Client: The target is 5-formyltetrahydrofolate cyclo-ligase from Eubacteriaceae: MDKKSLREQIINKRTGFDSNYVKNISKRIFGTIKKMDIYQKSDVIMIYVSFMNEINTHDFIIDALKEGKTVITPICNNENKTLILAKTFEFPKGFKKTKYGILEIPKTKAVVVDIKDIDLIITPGLAFTWSGKRLGYGGGFYDRLLSEKRSDTSTVCPAYKEFVLNDLPTDEHDVGVDYLVTDEEIIKC

My starting minibinder is: MENKFISIYDFTEEDLKGPENRKNLVYAMAYLLAFGGGDDISEEEKEKQEKLIQEYLEEEEKKQ

A model of the two together, with the target as the first chain:
Amino acid sequence: MDKKSLREQIINKRTGFDSNYVKNISKRIFGTIKKMDIYQKSDVIMIYVSFMNEINTHDFIIDALKEGKTVITPICNNENKTLILAKTFEFPKGFKKTKYGILEIPKTKAVVVDIKDIDLIITPGLAFTWSGKRLGYGGGFYDRLLSEKRSDTSTVCPAYKEFVLNDLPTDEHDVGVDYLVTDEEIIKC
Amino acid sequence: MENKFISIYDFTEEDLKGPENRKNLVYAMAYLLAFGGGDDISEEEKEKQEKLIQEYLEEEEKKQ
Repeated sequence: MDKKSLREQIINKRTGFDSNYVKNISKRIFGTIKKMDIYQKSDVIMIYVSFMNEINTHDFIIDALKEGKTVITPICNNENKTLILAKTFEFPKGFKKTKYGILEIPKTKAVVVDIKDIDLIITPGLAFTWSGKRLGYGGGFYDRLLSEKRSDTSTVCPAYKEFVLNDLPTDEHDVGVDYLVTDEEIIKC
Repeated sequence: MENKFISIYDFTEEDLKGPENRKNLVYAMAYLLAFGGGDDISEEEKEKQEKLIQEYLEEEEKKQ
């Protein structure tokens, strides 16, 4: 099965998840992430802003800000398929919805952060392997980001357990992650 | 292949009339345009998909 077909099938299954299920799974996953040494020792955390049936990051963003973490959220630059890294002072106040329903800090207000300043990156994905390979949405946004981080920056994917697979089609440019966290376990990759 | 799955690259106006089919199509369009690039479809098709996404999101907001 090619990547394009696999992405659509996983999105279709995920779209069928009940909103309470997504909320409960997300709460358990981020409860686990908050207890990990890689979170507790990190000062600067980059995290995606979830939309639709992604594992929900919104409460975590609020909690991390209250704990005094520096939180970085992405702004998409579709011209070159890169992420602008914006320092986040409050959430969701000051964010605007894109035409796809994603919350972003407006580019004109963004305080931009260098990828080299980030201690922990929490990335989205559709599916994963037990070794940390990741199937994204296809634009390469996070693969480019991950290729430019410090070698000691930790990476974590929140994951629905049913989308941790034995194998995935991957390209030579795909970048793996250090940890997957499901509602049942931490998988060190 | 099962007939339940409808691709964003091969759907009809009739497919959009079913609320579960419409939700599945719109969610896939939104994810794949936002972070997938959309480079393999025409600008006309991209604009069509963006309109479908926006209409769906507006309708969902009215239900709150």

The structures and binding outcomes we discuss are computer predictions, not measurements. Can the binder mutations F5→E, A34→D and F35→L be regarded as beneficial?

Consultant: No, they are predicted to be highly detrimental. In the parent sequence, loop residue F5 lies against target E8 and N12. On helix 2, A34 touches target Y100, and F35 fills a hydrophobic pocket of target F51, C76, I102, Y137 and F141. The mutant has no reliable placement, so its contacts cannot explain the loss.

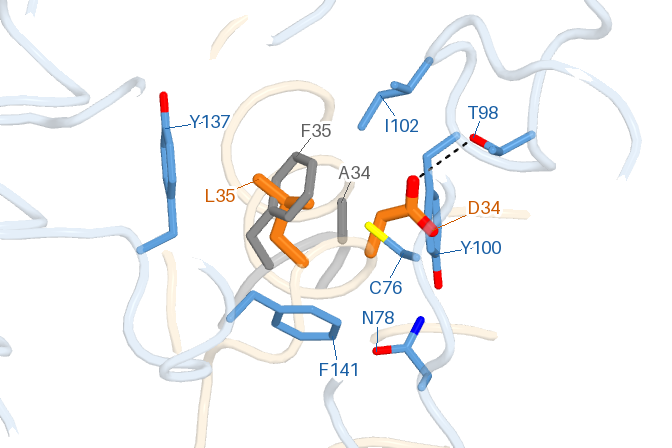
Binder F35→L and A34→D near target Y100, I102 and Y137, with old side chains gray, new ones orange and target residues blue. In every panel, a dashed line is a polar contact in that particular model; the text counts only contacts that most of the models share.

Client: Do A30→V, Y31→V and E61→W cost us anything?

Consultant: Yes, predicted binding falls. Y31, on helix 2, hydrogen-bonds to target R14 and nearby backbone; valine cannot, and only packs against target I11 and Y137. V30 shifts from target M52 to F51, and W61, on helix 3, gives up the salt bridge to target K97.

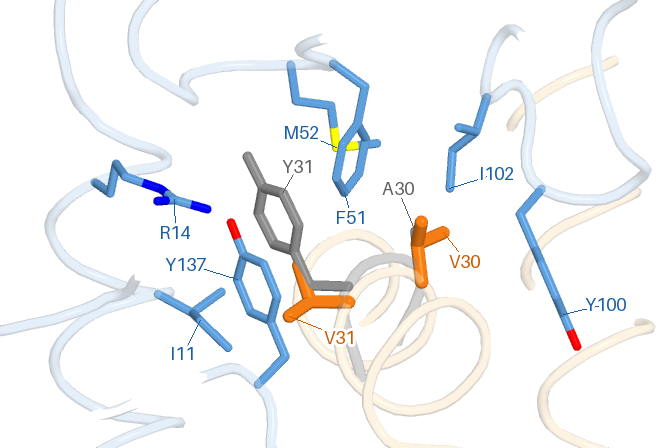
Binder Y31→V and A30→V near target I11, F51 and M52.

Client: I'm worried N24→G, Y27→H and Y31→S might wreck binding. Should I be?

Consultant: No, predicted binding stays about the same. Along helix 2, G24 loses the hydrogen bond to target N12, and S31 keeps only target Y137. H27 still packs on target T15 and M52 and adds a hydrogen bond to T15, perhaps compensating. Y31's extensive contacts appear dispensable here.

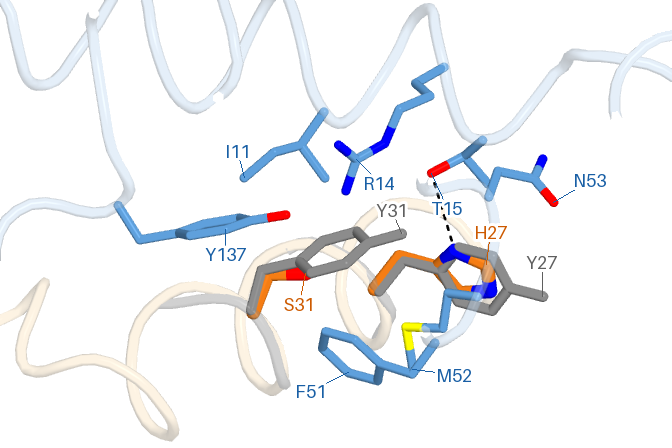
Binder Y31→S and Y27→H near target T15, M52 and Y137.

Client: Are A34→L, F35→L and G37→D beneficial?

Consultant: No, the model finds them detrimental. L34 adds target I102, but L35 loses target F51, C76 and I102, suggesting leucine underfills the pocket. Loop residue D37 only grazes target K81, and binder D39 loses its salt bridge there.

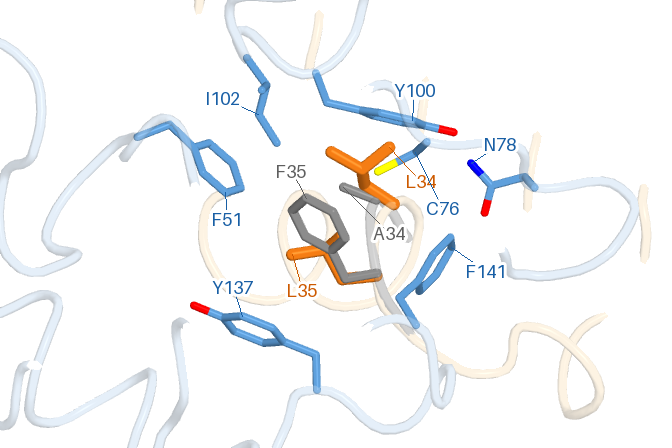
Binder F35→L and A34→L near target F51, C76 and I102.

Client: Is there a price for Y9→L, L33→Y and D40→N?

Consultant: Yes, a large predicted loss. In the opening loop, Y9 rests on target K4 and E8, whereas leucine hardly reaches K4. Neutral N40, in the loop after helix 2, loses the salt bridge to target K4. Y33 keeps leucine's contact with target Y100.

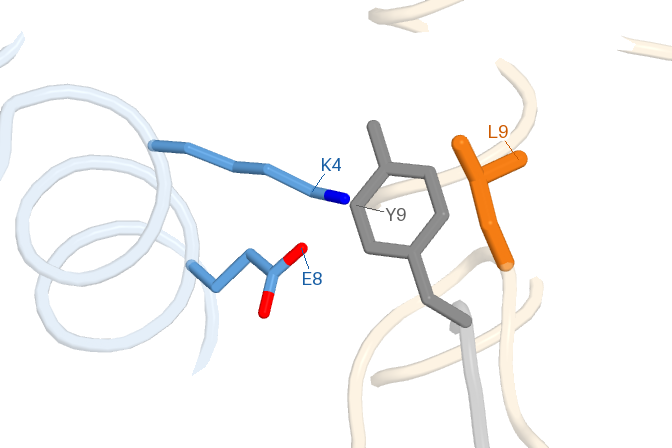
Binder Y9→L beside target K4 and E8.

Client: Should I worry about F5→Y, L33→A and F35→H?

Consultant: Yes, binding is predicted to worsen sharply. Y5 gains a hydrogen bond to target E8, and A33 still touches target Y100. H35, however, retains only target Y137 and loses the backbone hydrogen bond to target G139. A polar ring probably suits this greasy pocket poorly.

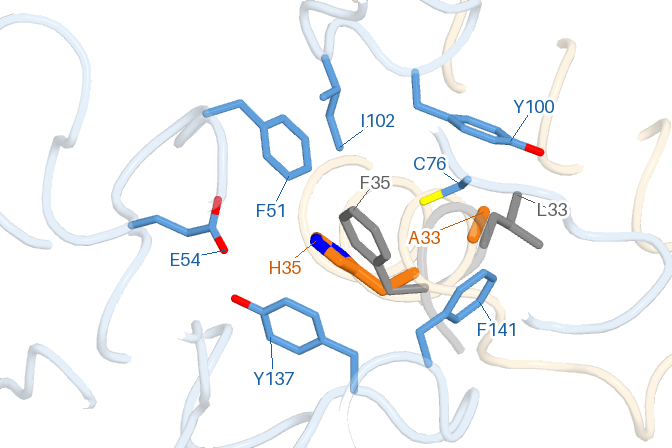
Binder F35→H and L33→A near target Y100, Y137 and F141.

Client: Do F5→R, Y9→K and A34→L help engage the target?

Consultant: No, they are expected to hurt badly. Flexible cations replace the aromatic rings lying on target E8, and a bulkier residue replaces the alanine against target Y100. No dependable bound structure emerges, so the cause stays unclear.

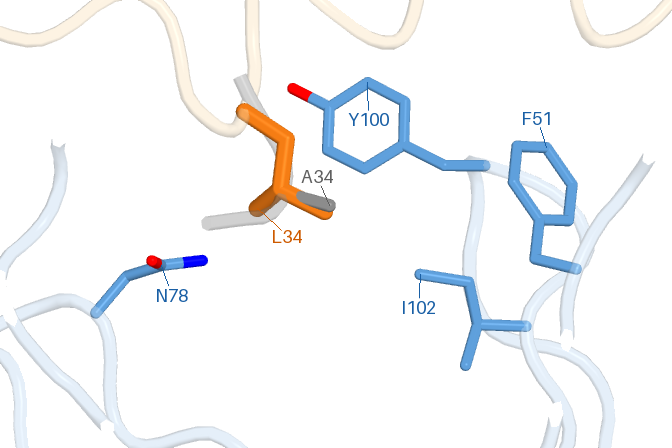
Binder A34→L near target Y100 and I102.

Client: Do we lose anything with Y27→H, A28→I and Y31→S?

Consultant: No, we gain predicted binding, and this becomes the parent sequence. On helix 2, A28 scarcely reaches target I11, while the larger isoleucine packs against target E8, I11 and N12. H27 again hydrogen-bonds to target T15, and S31 touches target I11 and Y137. Those two mutations were neutral alongside N24→G, so adding I28, keeping N24, or both may make the difference.

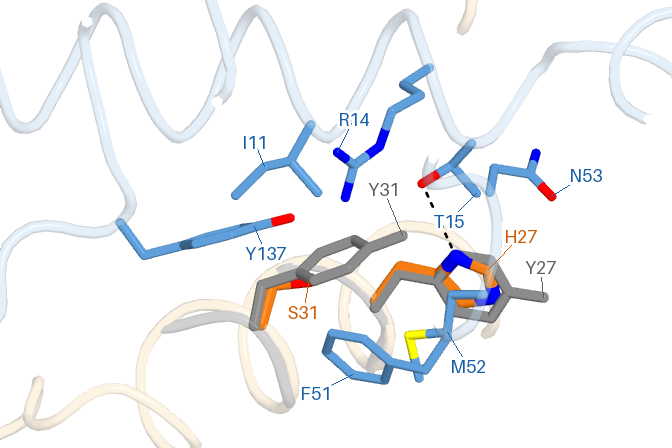
Binder Y31→S and Y27→H near target I11, T15 and Y137.

Client: Might I28→M, F35→V and L57→T wreck binding?

Consultant: Yes, the prediction is far worse. M28 loses target E8, and V35, probably too short for the pocket, packs only on target Y137. On helix 3, the smaller, polar T57 lets go of target Y100.

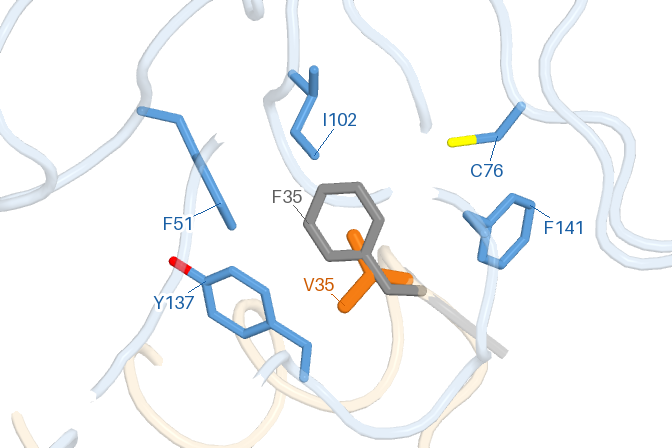
Binder F35→V near target F51, Y137 and F141.

Client: Can N24→S, I28→L and L57→Y count as beneficial?

Consultant: No, modelled binding weakens. Y57 adds target G101 and a hydrogen bond to target Y100's backbone, but L28 loses target N12, hinting that isoleucine's shape fits better. S24, like the asparagine in this parent sequence, only brushes the target.

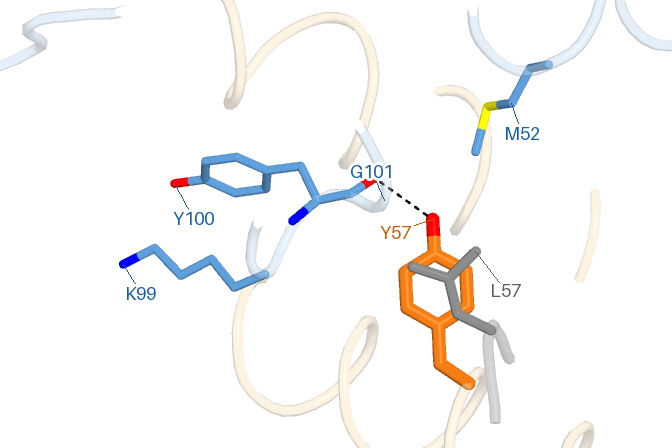
Binder L57→Y near target Y100 and G101.

Client: Do F5→Q, S31→Y and A34→T cost us binding?

Consultant: Yes, a great deal in the model. Q5 keeps target Q9 but loses E8 and N12, and T34 trades target Y100 for I102. The restored Y31 hydrogen-bonds to target R14 again, yet binder F35 slips off target F51. Extra contacts at one position need not improve the whole.

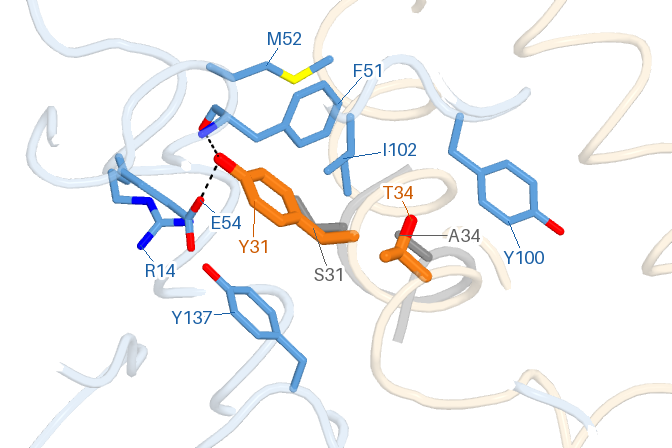
Binder S31→Y and A34→T near target R14, F51 and Y100.

Client: Should M1→Q, I8→P and N24→G concern me?

Consultant: Yes, predicted binding drops steeply. At the binder's tip, Q1 loses methionine's packing on target F17. P8 loses the backbone hydrogen bond to target E8, plausibly because proline has no amide hydrogen, and binder S7 and Y9 also release that glutamate. G24 remains marginal.

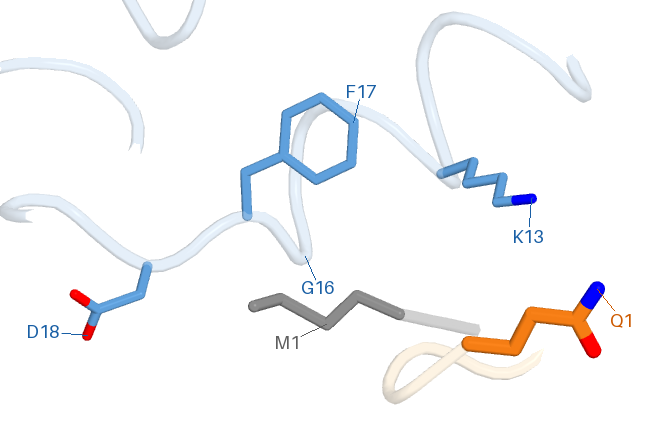
Binder M1→Q near target G16 and F17.

Client: Are M1→Y, N3→S and A34→F an advantage?

Consultant: No, they are a large predicted setback. Y1 leaves target F17 for K13 and E162, and loop residue S3 loses asparagine's hydrogen bonds with target N12. F34 adds target C76, T98 and I102, but binder H27 and I28 each lose a contact, so its bulk may displace helix 2.

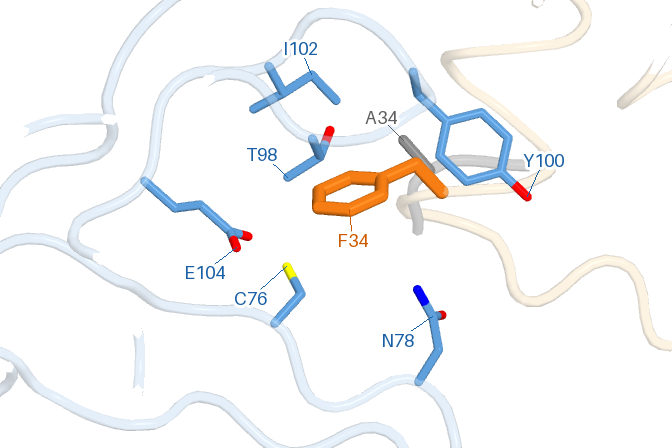
Binder A34→F near target C76, T98, Y100 and I102.

Client: Do F5→R, H27→M and F35→W carry a cost?

Consultant: Yes, much of the predicted binding goes. R5 merely grazes target Q9, giving up the ring's packing, and M27 loses the hydrogen bond to target T15. W35 stays in the pocket, exchanging target F51 for Y142, so tryptophan may not be the main problem.

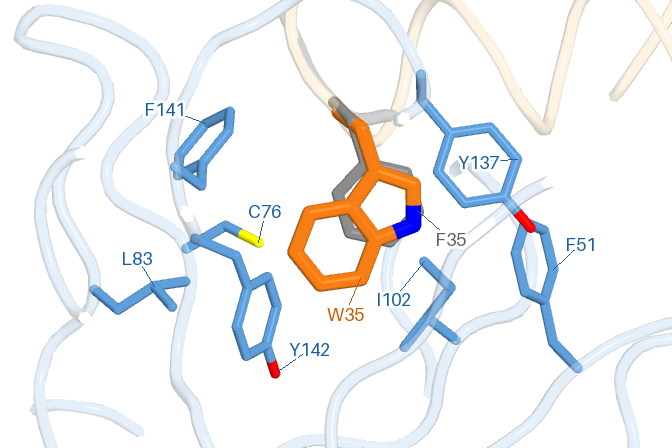
Binder F35→W near target F51, F141 and Y142.

Client: I'm worried about L32→Q, D39→N and E61→H. Should I be?

Consultant: Yes, binding is expected to be far weaker. On helix 2, L32 packs against target R7, I11 and Y137, which polar glutamine hardly touches. N39 and H61 remove negative charges, and the salt bridges to target K81 and K97 disappear.

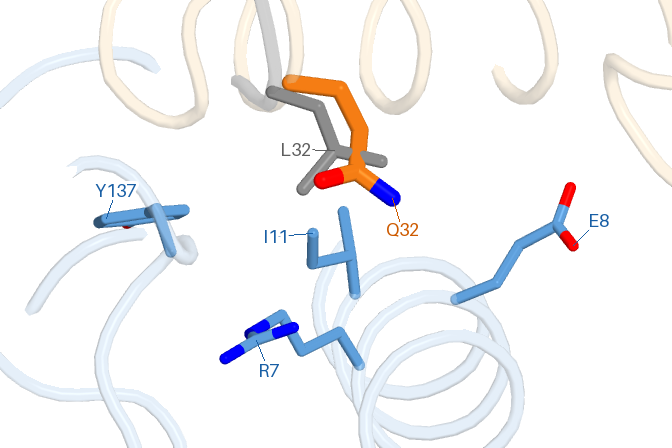
Binder L32→Q near target R7, I11 and Y137.

Client: Can Y9→R, G38→L and I53→V be regarded as beneficial?

Consultant: Yes, they are predicted to help, and this mutant becomes the parent sequence. Y9 only packed on target E8; arginine forms a salt bridge with it and lies against target K4. Binder D39 switches its salt bridge from target K81 to K4. Loop residue L38, like glycine, makes no lasting contact, and V53, on helix 3, draws back from target Y100. The new charge pairing is a plausible cause, though no mutant isolates it.

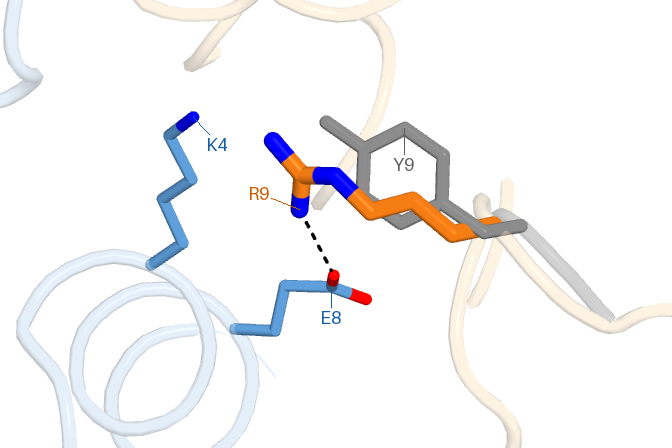
Binder Y9→R beside target K4 and E8.

Client: Do N3→Q, L32→F and F35→L cost us anything?

Consultant: Yes, predicted binding falls heavily. Q3 keeps only part of the hydrogen bonding with target N12, and F32 swaps target Y137 for E8. L35 loses target C76, I102 and F141, again apparently underfilling the pocket.

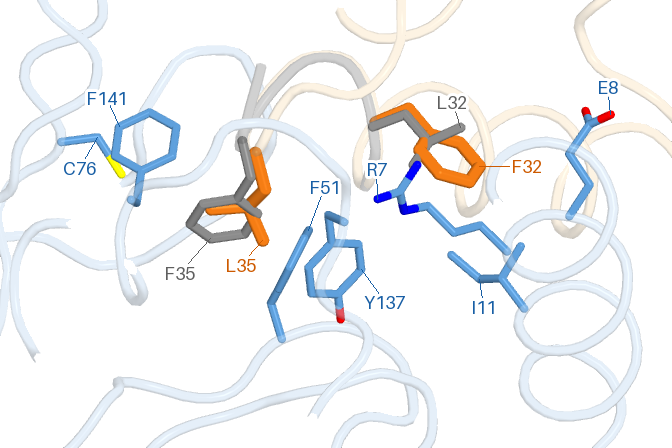
Binder F35→L and L32→F near target I11, Y137 and F141.

Client: Which design comes out best, and what does this target want?

Consultant: The best carries Y9→R, Y27→H, A28→I, Y31→S, G38→L and I53→V, and is predicted to bind far better than the start, with a confidently modelled interface: MENKFISIRDFTEEDLKGPENRKNLVHIMASLLAFGGLDDISEEEKEKQEKLVQEYLEEEEKKQ

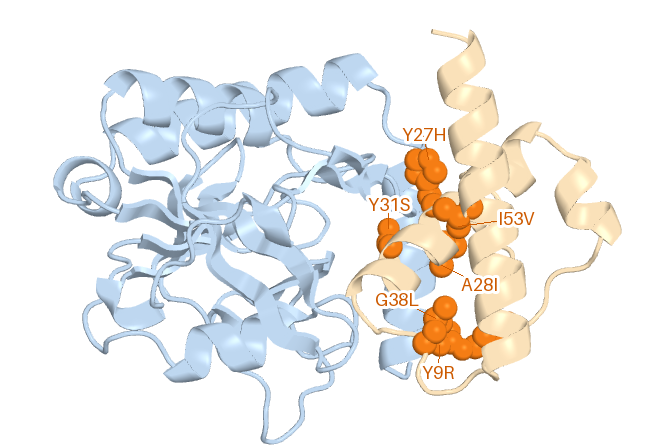
The final complex, with the target pale blue, the binder pale orange and side chains that differ from the start as orange spheres.

On helix 2, the predictions favor F35 in the hydrophobic pocket around target Y137 and F141, with small A34 beside it. They favor aliphatic I28 and L32 against target I11, and H27 hydrogen-bonding to target T15. Serine suffices at position 31.

In the opening loop, they favor N3, F5, a backbone able to hydrogen-bond at position 8, and R9, together gripping target E8 and N12. Binder L33 and L57 supply hydrophobic contact with target Y100, while acidic D39, D40, E50 and E61 pair with target K4, K99 and K97.

They argue against replacing F5 or F35, enlarging A34, putting proline at position 8, making position 32 polar, or neutralizing the acids facing those lysines. Because the mutations come in groups, these preferences remain inferences.